Scientist: The target is the DUF167 domain-containing protein from Candidatus Woesearchaeota archaeon: MSTTLDIKSHIHNNLLNIKVVPHSSQNKIKIESGQIKVYLQAPPEKDKANLALLKFLNKECGLKAVIKSGLHSREKVLEIIN

The starting nanobody is: QVQLAESGGGLVQAGGSLRLSCAASGRTSSNYAMGWFRQAPGKERDFVAGIDSRYGIIYYADSVKGRFTITRDNYKNTLYLQMDSLKPEDTAVYYCKGYPYIESLDPNFGVWGQGTLVTVSS

The predicted pose of the binder on its target:
Amino acid sequence: MSTTLDIKSHIHNNLLNIKVVPHSSQNKIKIESGQIKVYLQAPPEKDKANLALLKFLNKECGLKAVIKSGLHSREKVLEIIN
Amino acid sequence: QVQLAESGGGLVQAGGSLRLSCAASGRTSSNYAMGWFRQAPGKERDFVAGIDSRYGIIYYADSVKGRFTITRDNYKNTLYLQMDSLKPEDTAVYYCKGYPYIESLDPNFGVWGQGTLVTVSS
Repeated sequence: MSTTLDIKSHIHNNLLNIKVVPHSSQNKIKIESGQIKVYLQAPPEKDKANLALLKFLNKECGLKAVIKSGLHSREKVLEIIN
Repeated sequence: QVQLAESGGGLVQAGGSLRLSCAASGRTSSNYAMGWFRQAPGKERDFVAGIDSRYGIIYYADSVKGRFTITRDNYKNTLYLQMDSLKPEDTAVYYCKGYPYIESLDPNFGVWGQGTLVTVSS
């Protein structure tokens, strides 16, 4: 699992690009091939997956975020607000 | 066009309370999240509190947690910040920010209010 410092190093101009992988066996965040992937146990329903994403990033990485684009996509741009 | 107007700032003694309001006018349906920031003289603008009503998420900076309460009246499109147990360190210009969602490639993100001054004397 990538460290929080590695994840934070990918924040540029308060933006973070990620890919969501739903229906995972556990919640985790990894850097794979230069891309941040967030694995979520949440079902694929977009509002539930989006809520789980934001809660996970806050709880596990200390990141307070809003979804800037990609509400209905696995590819998302987040604005980090803290 | 969305315009934000903050109000409720003023001078208050340490330990006191103040309530800030941020009224949103114009087309506000694109503003799903809103937040408060503050800037002390000579400092960068710092996050205070945020609310994303679509997902029911509320965020606070550690320095204000337990003392400040953010709320939003979606009918009035008004954001509030109840500030209790105020400290001199809370002295700053407080700004309201909106976070509209972008469904297209339009680059117009976020809107700021003009700010309201809060001064906390010891």

Colleague: All structures and binding effects here are computed rather than measured, and may be mistaken.

Scientist: What does D52Q+Y55T+I102P do to the nanobody?

Colleague: Y55 in CDR2 packs against target D47, N50, L54, I67 and L71 and hydrogen-bonds to N50, while D52 and I102 only graze the target. The design ranks far lower, with no reliable pose. Threonine probably cannot cover the ring's patch, though the other mutations may contribute.

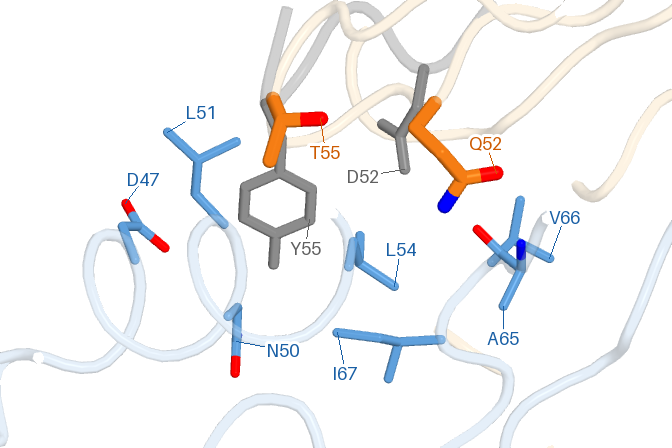
Y55T and D52Q overlaid on the starting pose near target D47, N50 and L54, with old side chains gray, new ones orange and target residues blue. Throughout, dashed lines are the polar contacts of just the one model drawn; some don't hold up in repeat predictions, and the text doesn't count them.

Scientist: How about A33F+S53W+G110Y?

Colleague: A33 touches target V66; S53 and G110 have no steady partners. This ranks higher and becomes the template for further mutations. F33 spans target V66 and I81, W53 stays unengaged, and Y110 hydrogen-bonds to target E79, which loses its salt bridge to binder K97. Fuller coverage of the target's strands may explain the gain.

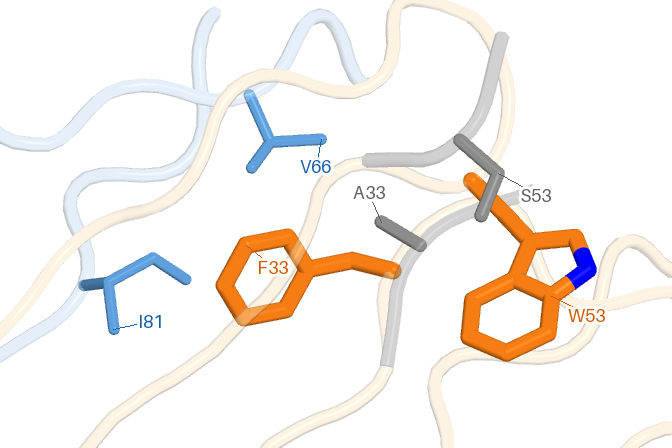
A33F and S53W, with target V66 and I81.

Scientist: And Y32F+Y55W+Y59D+Y110Q?

Colleague: Y32 rests on target V66, Y55 on the target helix and Y110 on target E79, while Y59 hydrogen-bonds to the backbone of target A65. The combination is predicted to be very damaging. No dependable complex emerges, so the cost cannot be divided among the tyrosines.

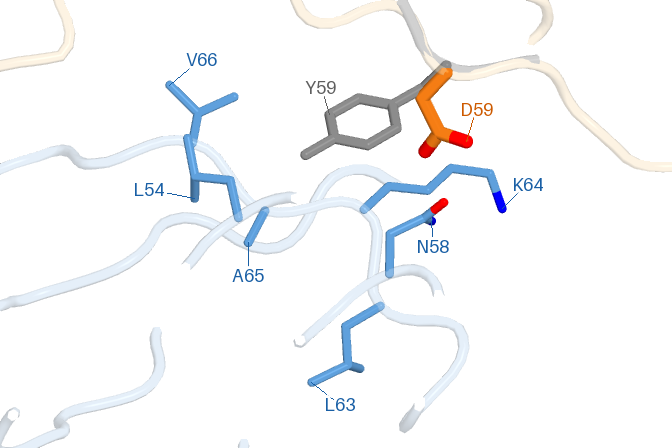
Y59D overlaid on the template pose, with target N58, K64 and A65.

Scientist: What happens with F33A+P100V+Y110S?

Colleague: F33 covers target V66 and I81, Y110 bonds to target E79, and P100 makes no lasting contact. The design ranks lower. Neither A33 nor V100 engages, and S110 just brushes target K68. Binder K97 regains its salt bridge, but that apparently cannot make up for the missing rings.

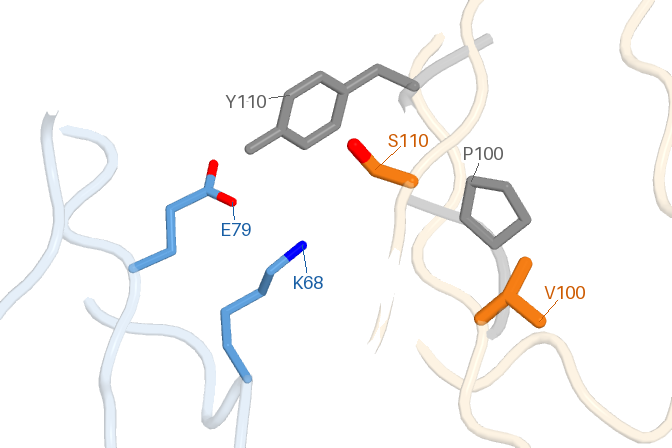
Y110S and P100V, with target K68 and E79.

Scientist: What about F33L+D52L+R54M?

Colleague: F33 lies on target V66 and I81, D52 grazes target L54 and V66, and R54 touches target L71 and bonds to the I67 backbone. This ranks much lower. L33 keeps both partners and L52 meets V66, but M54 only skims target D47. Losing arginine's contacts is one plausible cause.

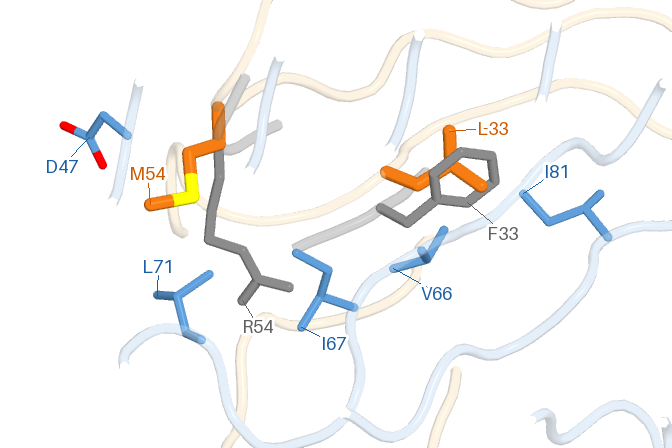
F33L and R54M, with target D47, V66, I67, L71 and I81.

Scientist: What does S104G do alone?

Colleague: S104, in CDR3, has no steady contact with the target. The mutation is predicted to be damaging. Glycine has none either; binder Y101 gains contacts with target S69 and L71, while binder R54 loses its backbone bond. The contacts give no clear explanation, though glycine may loosen the loop.

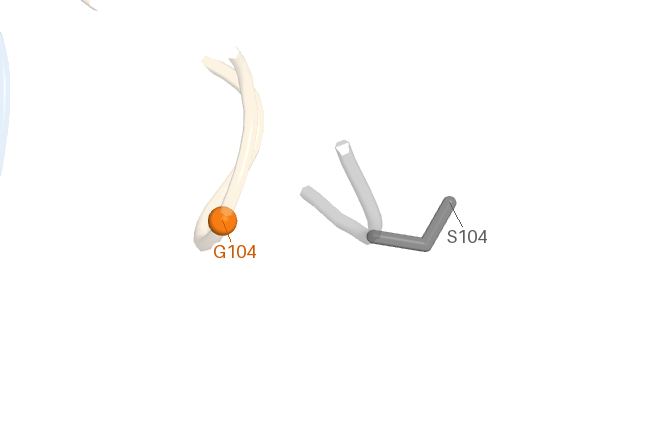
S104G, with the template overlaid on the new pose and no target residue close enough to draw.

Scientist: How does N31L+D52N+P107V+N108L fare?

Colleague: Only D52 reaches the target, lightly, at L54 and V66. The design ranks higher and is the new template. In a shifted pose, L108 packs against target V66, I67 and K68 and pairs its backbone with that of K68, while V107 meets target S69. Framework F37 reaches target I81, and framework F47 gains a backbone bond to target N82. L31 and N52 make little or no contact, so pairing along the strand seems the likeliest benefit, although no mutation is isolated.

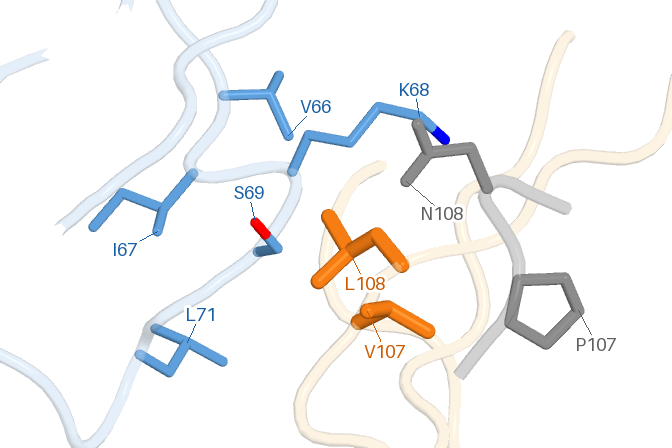
N108L and P107V, with the earlier binder overlaid on the new pose beside target V66, I67, K68 and S69.

Scientist: And Y55A+V107Y+L108Y?

Colleague: Y55 now hydrogen-bonds to target D47 and N50 and leans on target L51 and L54; V107 and L108 line the strand. The result ranks far below the template. A55 scarcely reaches the helix, Y107 touches target K68, and Y108 keeps the backbone pairing but loses target V66. Both hydrophobic patches are probably covered less well.

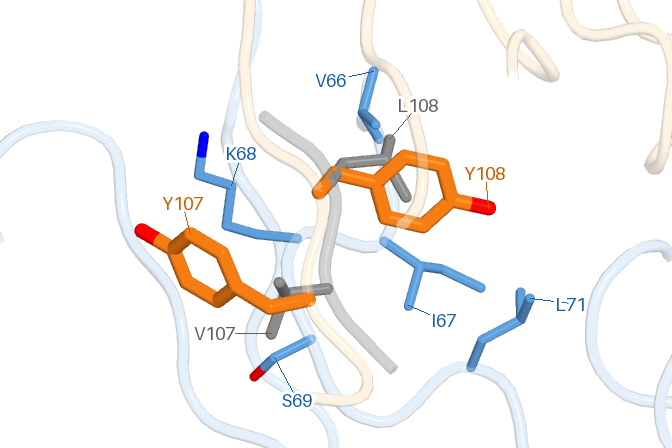
L108Y and V107Y, with target V66, I67, K68 and S69.

Scientist: What comes of Y59F+Y99F+E103Y+L108F?

Colleague: The original residues hydrogen-bond to target A65, E79, H72 and K68, respectively. Replacing them is predicted to be severely damaging, and the pose becomes uncertain. Phenylalanine lacks tyrosine's hydroxyl, so lost bonds at 59 and 99 may matter, as may extra bulk at 108.

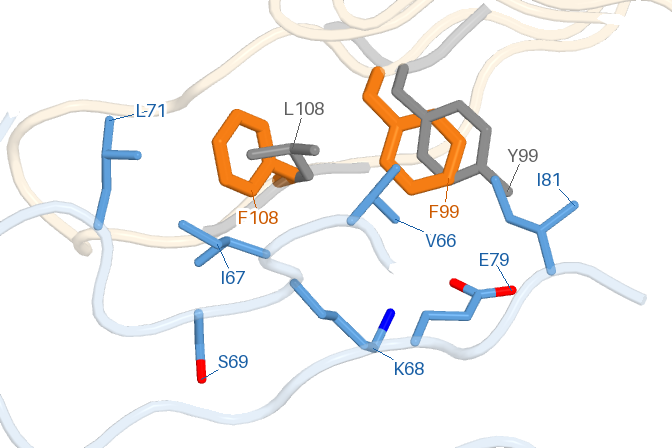
L108F and Y99F, with target V66, K68, E79 and I81.

Scientist: And Y55K+Y59F+Y99F?

Colleague: These tyrosines combine packing with hydrogen bonds: Y55 to target D47 and N50, Y59 to target A65, and Y99 to target E79. The design ranks far lower and cannot be placed with confidence. Removing all those hydroxyls, along with the ring at 55, probably strips away too many anchors.

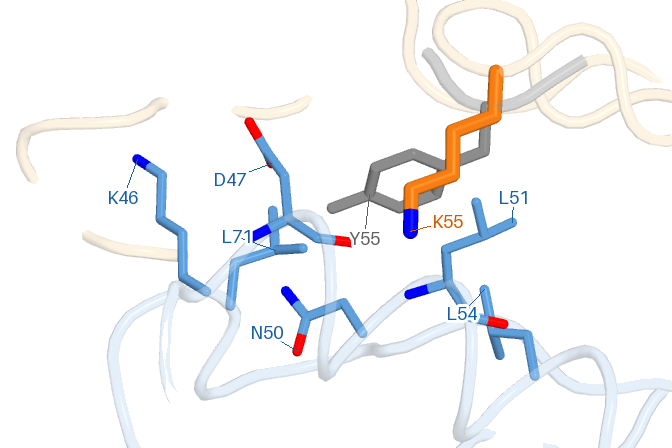
Y55K overlaid on the template pose, with target K46, D47, N50 and L54.

Scientist: What about Y32F+K97R+Y99A?

Colleague: Y32 touches target V66 and L71, K97 forms a salt bridge with target E79, and Y99 contacts V66 and E79. A large drop in rank follows. R97 preserves the bridge, but F32 keeps only L71 and A99 loses contact. Uncovering V66 is a likely cost.

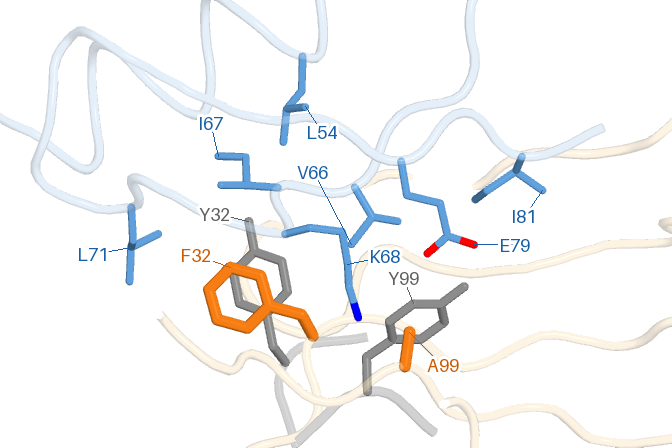
Y32F and Y99A, with target V66, L71 and E79.

Scientist: How does R54Y+Y55F+Y99A compare?

Colleague: R54 pairs with the charge of target D47, Y55 bonds to target D47 and N50, and Y99 sits on target V66 and E79. This ranks much lower. Y54 trades the salt bridge for a hydrogen bond, F55 packs without its polar bonds, and A99 is disengaged. Y99A recurs from the previous design, which makes it a suspect without proving it responsible.

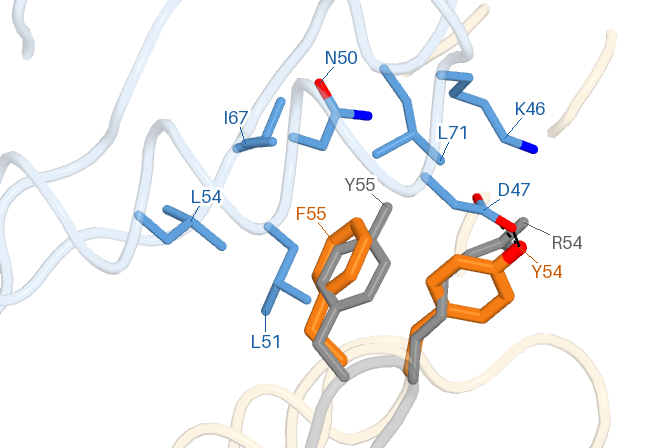
Y55F and R54Y, with target D47, N50, L51 and L54.

Scientist: What does P100L do?

Colleague: P100, in CDR3, has no regular target partner. The mutation is predicted to be advantageous and joins the template. Leucine has no partner either, but its surroundings adjust: binder Y32 bonds to the backbone of target I67, binder Y101 packs against I67, and binder I57 reaches target K55. Meanwhile, binder K97 and Y99 lose their polar links to target E79. The benefit looks indirect, perhaps because removing proline lets the loop settle differently.

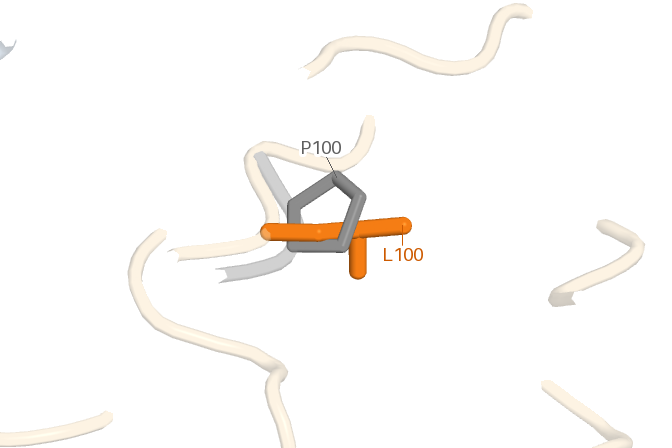
P100L, with no target residue close enough to draw.

Scientist: And Y59E?

Colleague: Y59 lies across target N58, K64 and A65, bonding to the A65 backbone. This mutation alone ranks far lower, leaving no trustworthy pose. Glutamate might seem suited to a nearby lysine, but the site appears to favor tyrosine's broad ring and hydrogen-bond donor.

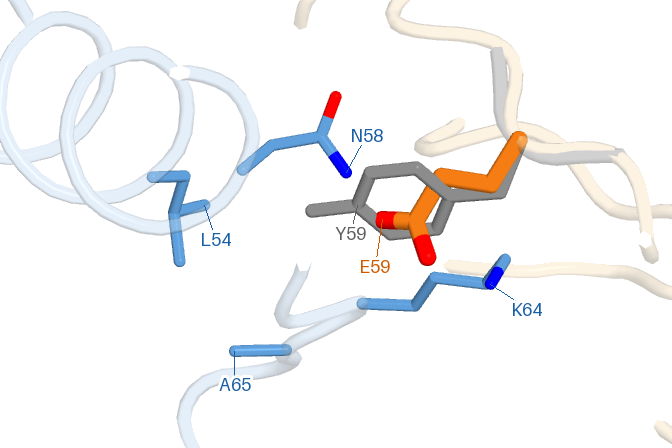
Y59E overlaid on the template pose, with target N58, K64 and A65.

Scientist: What happens with F33W+R54H+L108I?

Colleague: F33 covers target V66 and I81, R54 bridges to target D47, and L108 packs along target V66 to K68. The set is predicted to be strongly damaging. W33 loses I81, H54 offers only a hydrogen bond, and I108 retains backbone pairing without the packing. Exact shape seems to matter, even between leucine and isoleucine, though the effects are not separated.

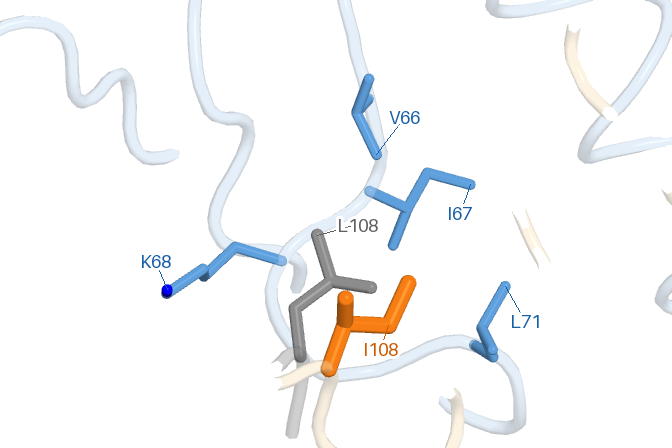
L108I, with target V66, I67, K68 and L71.

Scientist: How about Y55A+Y101F+Y110L?

Colleague: Y55 holds the target helix, Y101 bonds to the backbone of target G70 and L71, and Y110 bonds to target K68 and E79. The design falls far below the template, without a credible pose. None of the replacement side chains can hydrogen-bond, which plausibly undermines several patches at once.

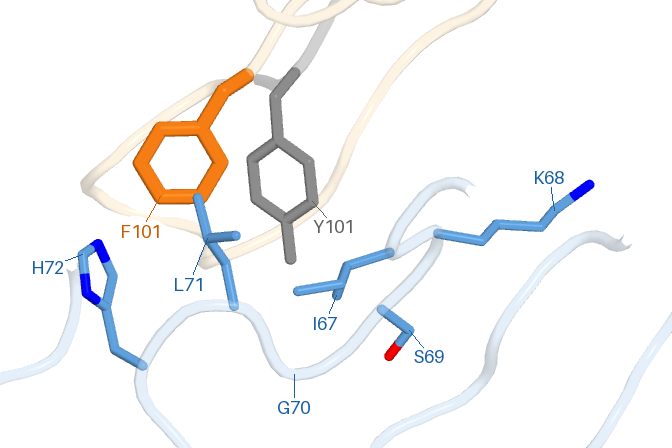
Y101F, with target I67, S69, G70 and L71.

Scientist: And K97G+D106W+L108F?

Colleague: K97 now only grazes target E79, D106 bonds to the backbone of target G70 and L71, and L108 follows the strand. This ranks far lower, and its placement is unresolved. Large rings may crowd the strand and loop, while glycine could destabilize the base of CDR3.

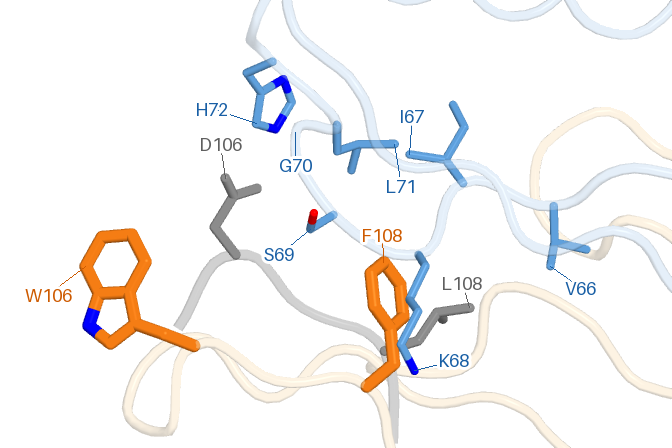
L108F and D106W overlaid on the template pose, with target V66, K68, G70 and L71.

Scientist: What does Y55K do by itself?

Colleague: Y55 packs against target D47, N50, L51 and L54, bonding to the first two. Lysine is predicted to be highly damaging. The nanobody adopts a different pose, with its K55 against target N82. A positive charge apparently cannot substitute for the ring and hydroxyl, even with acidic D47 available.

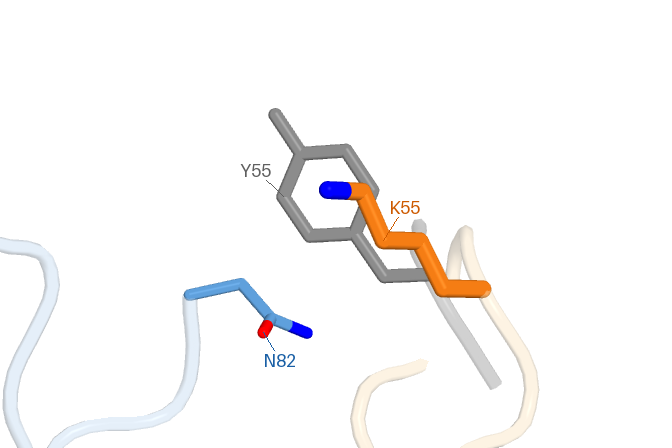
Y55K and target N82, with the template overlaid on the new pose.

Scientist: What about Y32R+I57V+K97V?

Colleague: Y32 touches target V66 and bonds to the I67 backbone, I57 rests on target L51, L54 and K55, and K97 skims target E79. The design ranks much lower, with no convincing pose. Arginine may suit the hydrophobic V66 patch poorly, and valine may reach less of the helix.

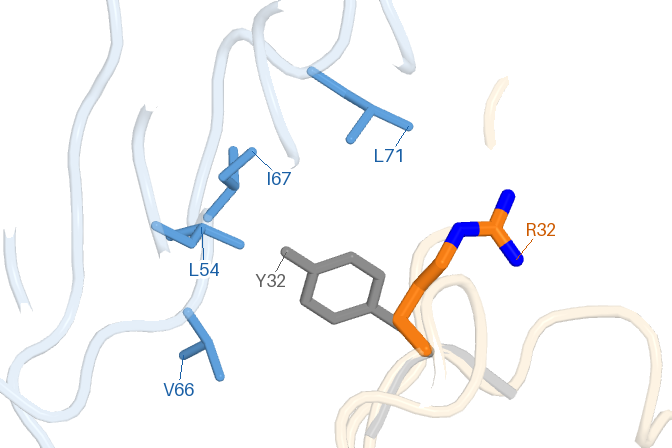
Y32R overlaid on the template pose, with target L54, V66, I67 and L71.

Scientist: Which design is best overall?

Colleague: The template carrying N31L+A33F+D52N+S53W+P100L+P107V+N108L+G110Y ranks far higher than the start and has a confidently predicted interface. Its sequence is: QVQLAESGGGLVQAGGSLRLSCAASGRTSSLYFMGWFRQAPGKERDFVAGINWRYGIIYYADSVKGRFTITRDNYKNTLYLQMDSLKPEDTAVYYCKGYLYIESLDVLFYVWGQGTLVTVSS

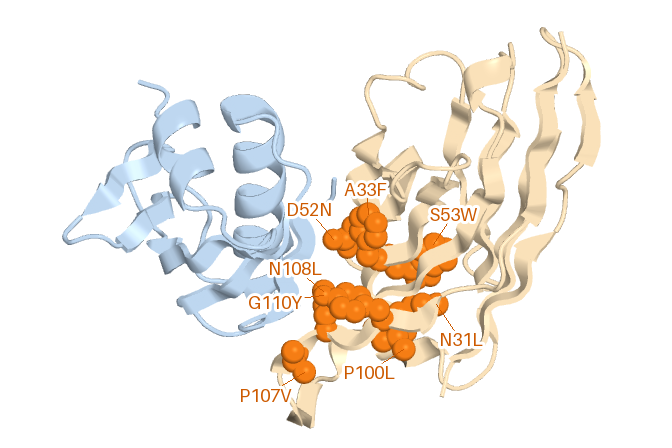
The final complex, with the target pale blue, the binder pale orange and side chains that differ from the start as orange spheres.

Scientist: So what does this target want from a binder?

Colleague: The predictions favor hydrophobic cover over target V66 and I81, shared among binder Y32, F33, Y99, L108 and framework F37 and F47. Leucine at 108 combines that packing with backbone pairing to target K68. On the target helix, they favor tyrosine at binder 55 for both packing and hydrogen bonds, flanked by aliphatic I57 and by R54, which pairs with target D47. Binder Y59 supplies a ring and a bond to the target A65 backbone.

In CDR3, they favor polar partners: Y101 and D106 for the backbone of target G70 and L71, E103 for target H72, and Y110 for target K68 and E79. Away from direct contact, leucine is preferred to proline at binder 100, and serine to glycine at 104.

The clearest things to avoid are lysine at binder 55 and glutamate at 59, each very damaging alone in the predictions. With less certainty, because the mutations come in groups, they also disfavor removing interface hydroxyls, shrinking Y99, replacing R54, and putting an aromatic or beta-branched side chain at 108.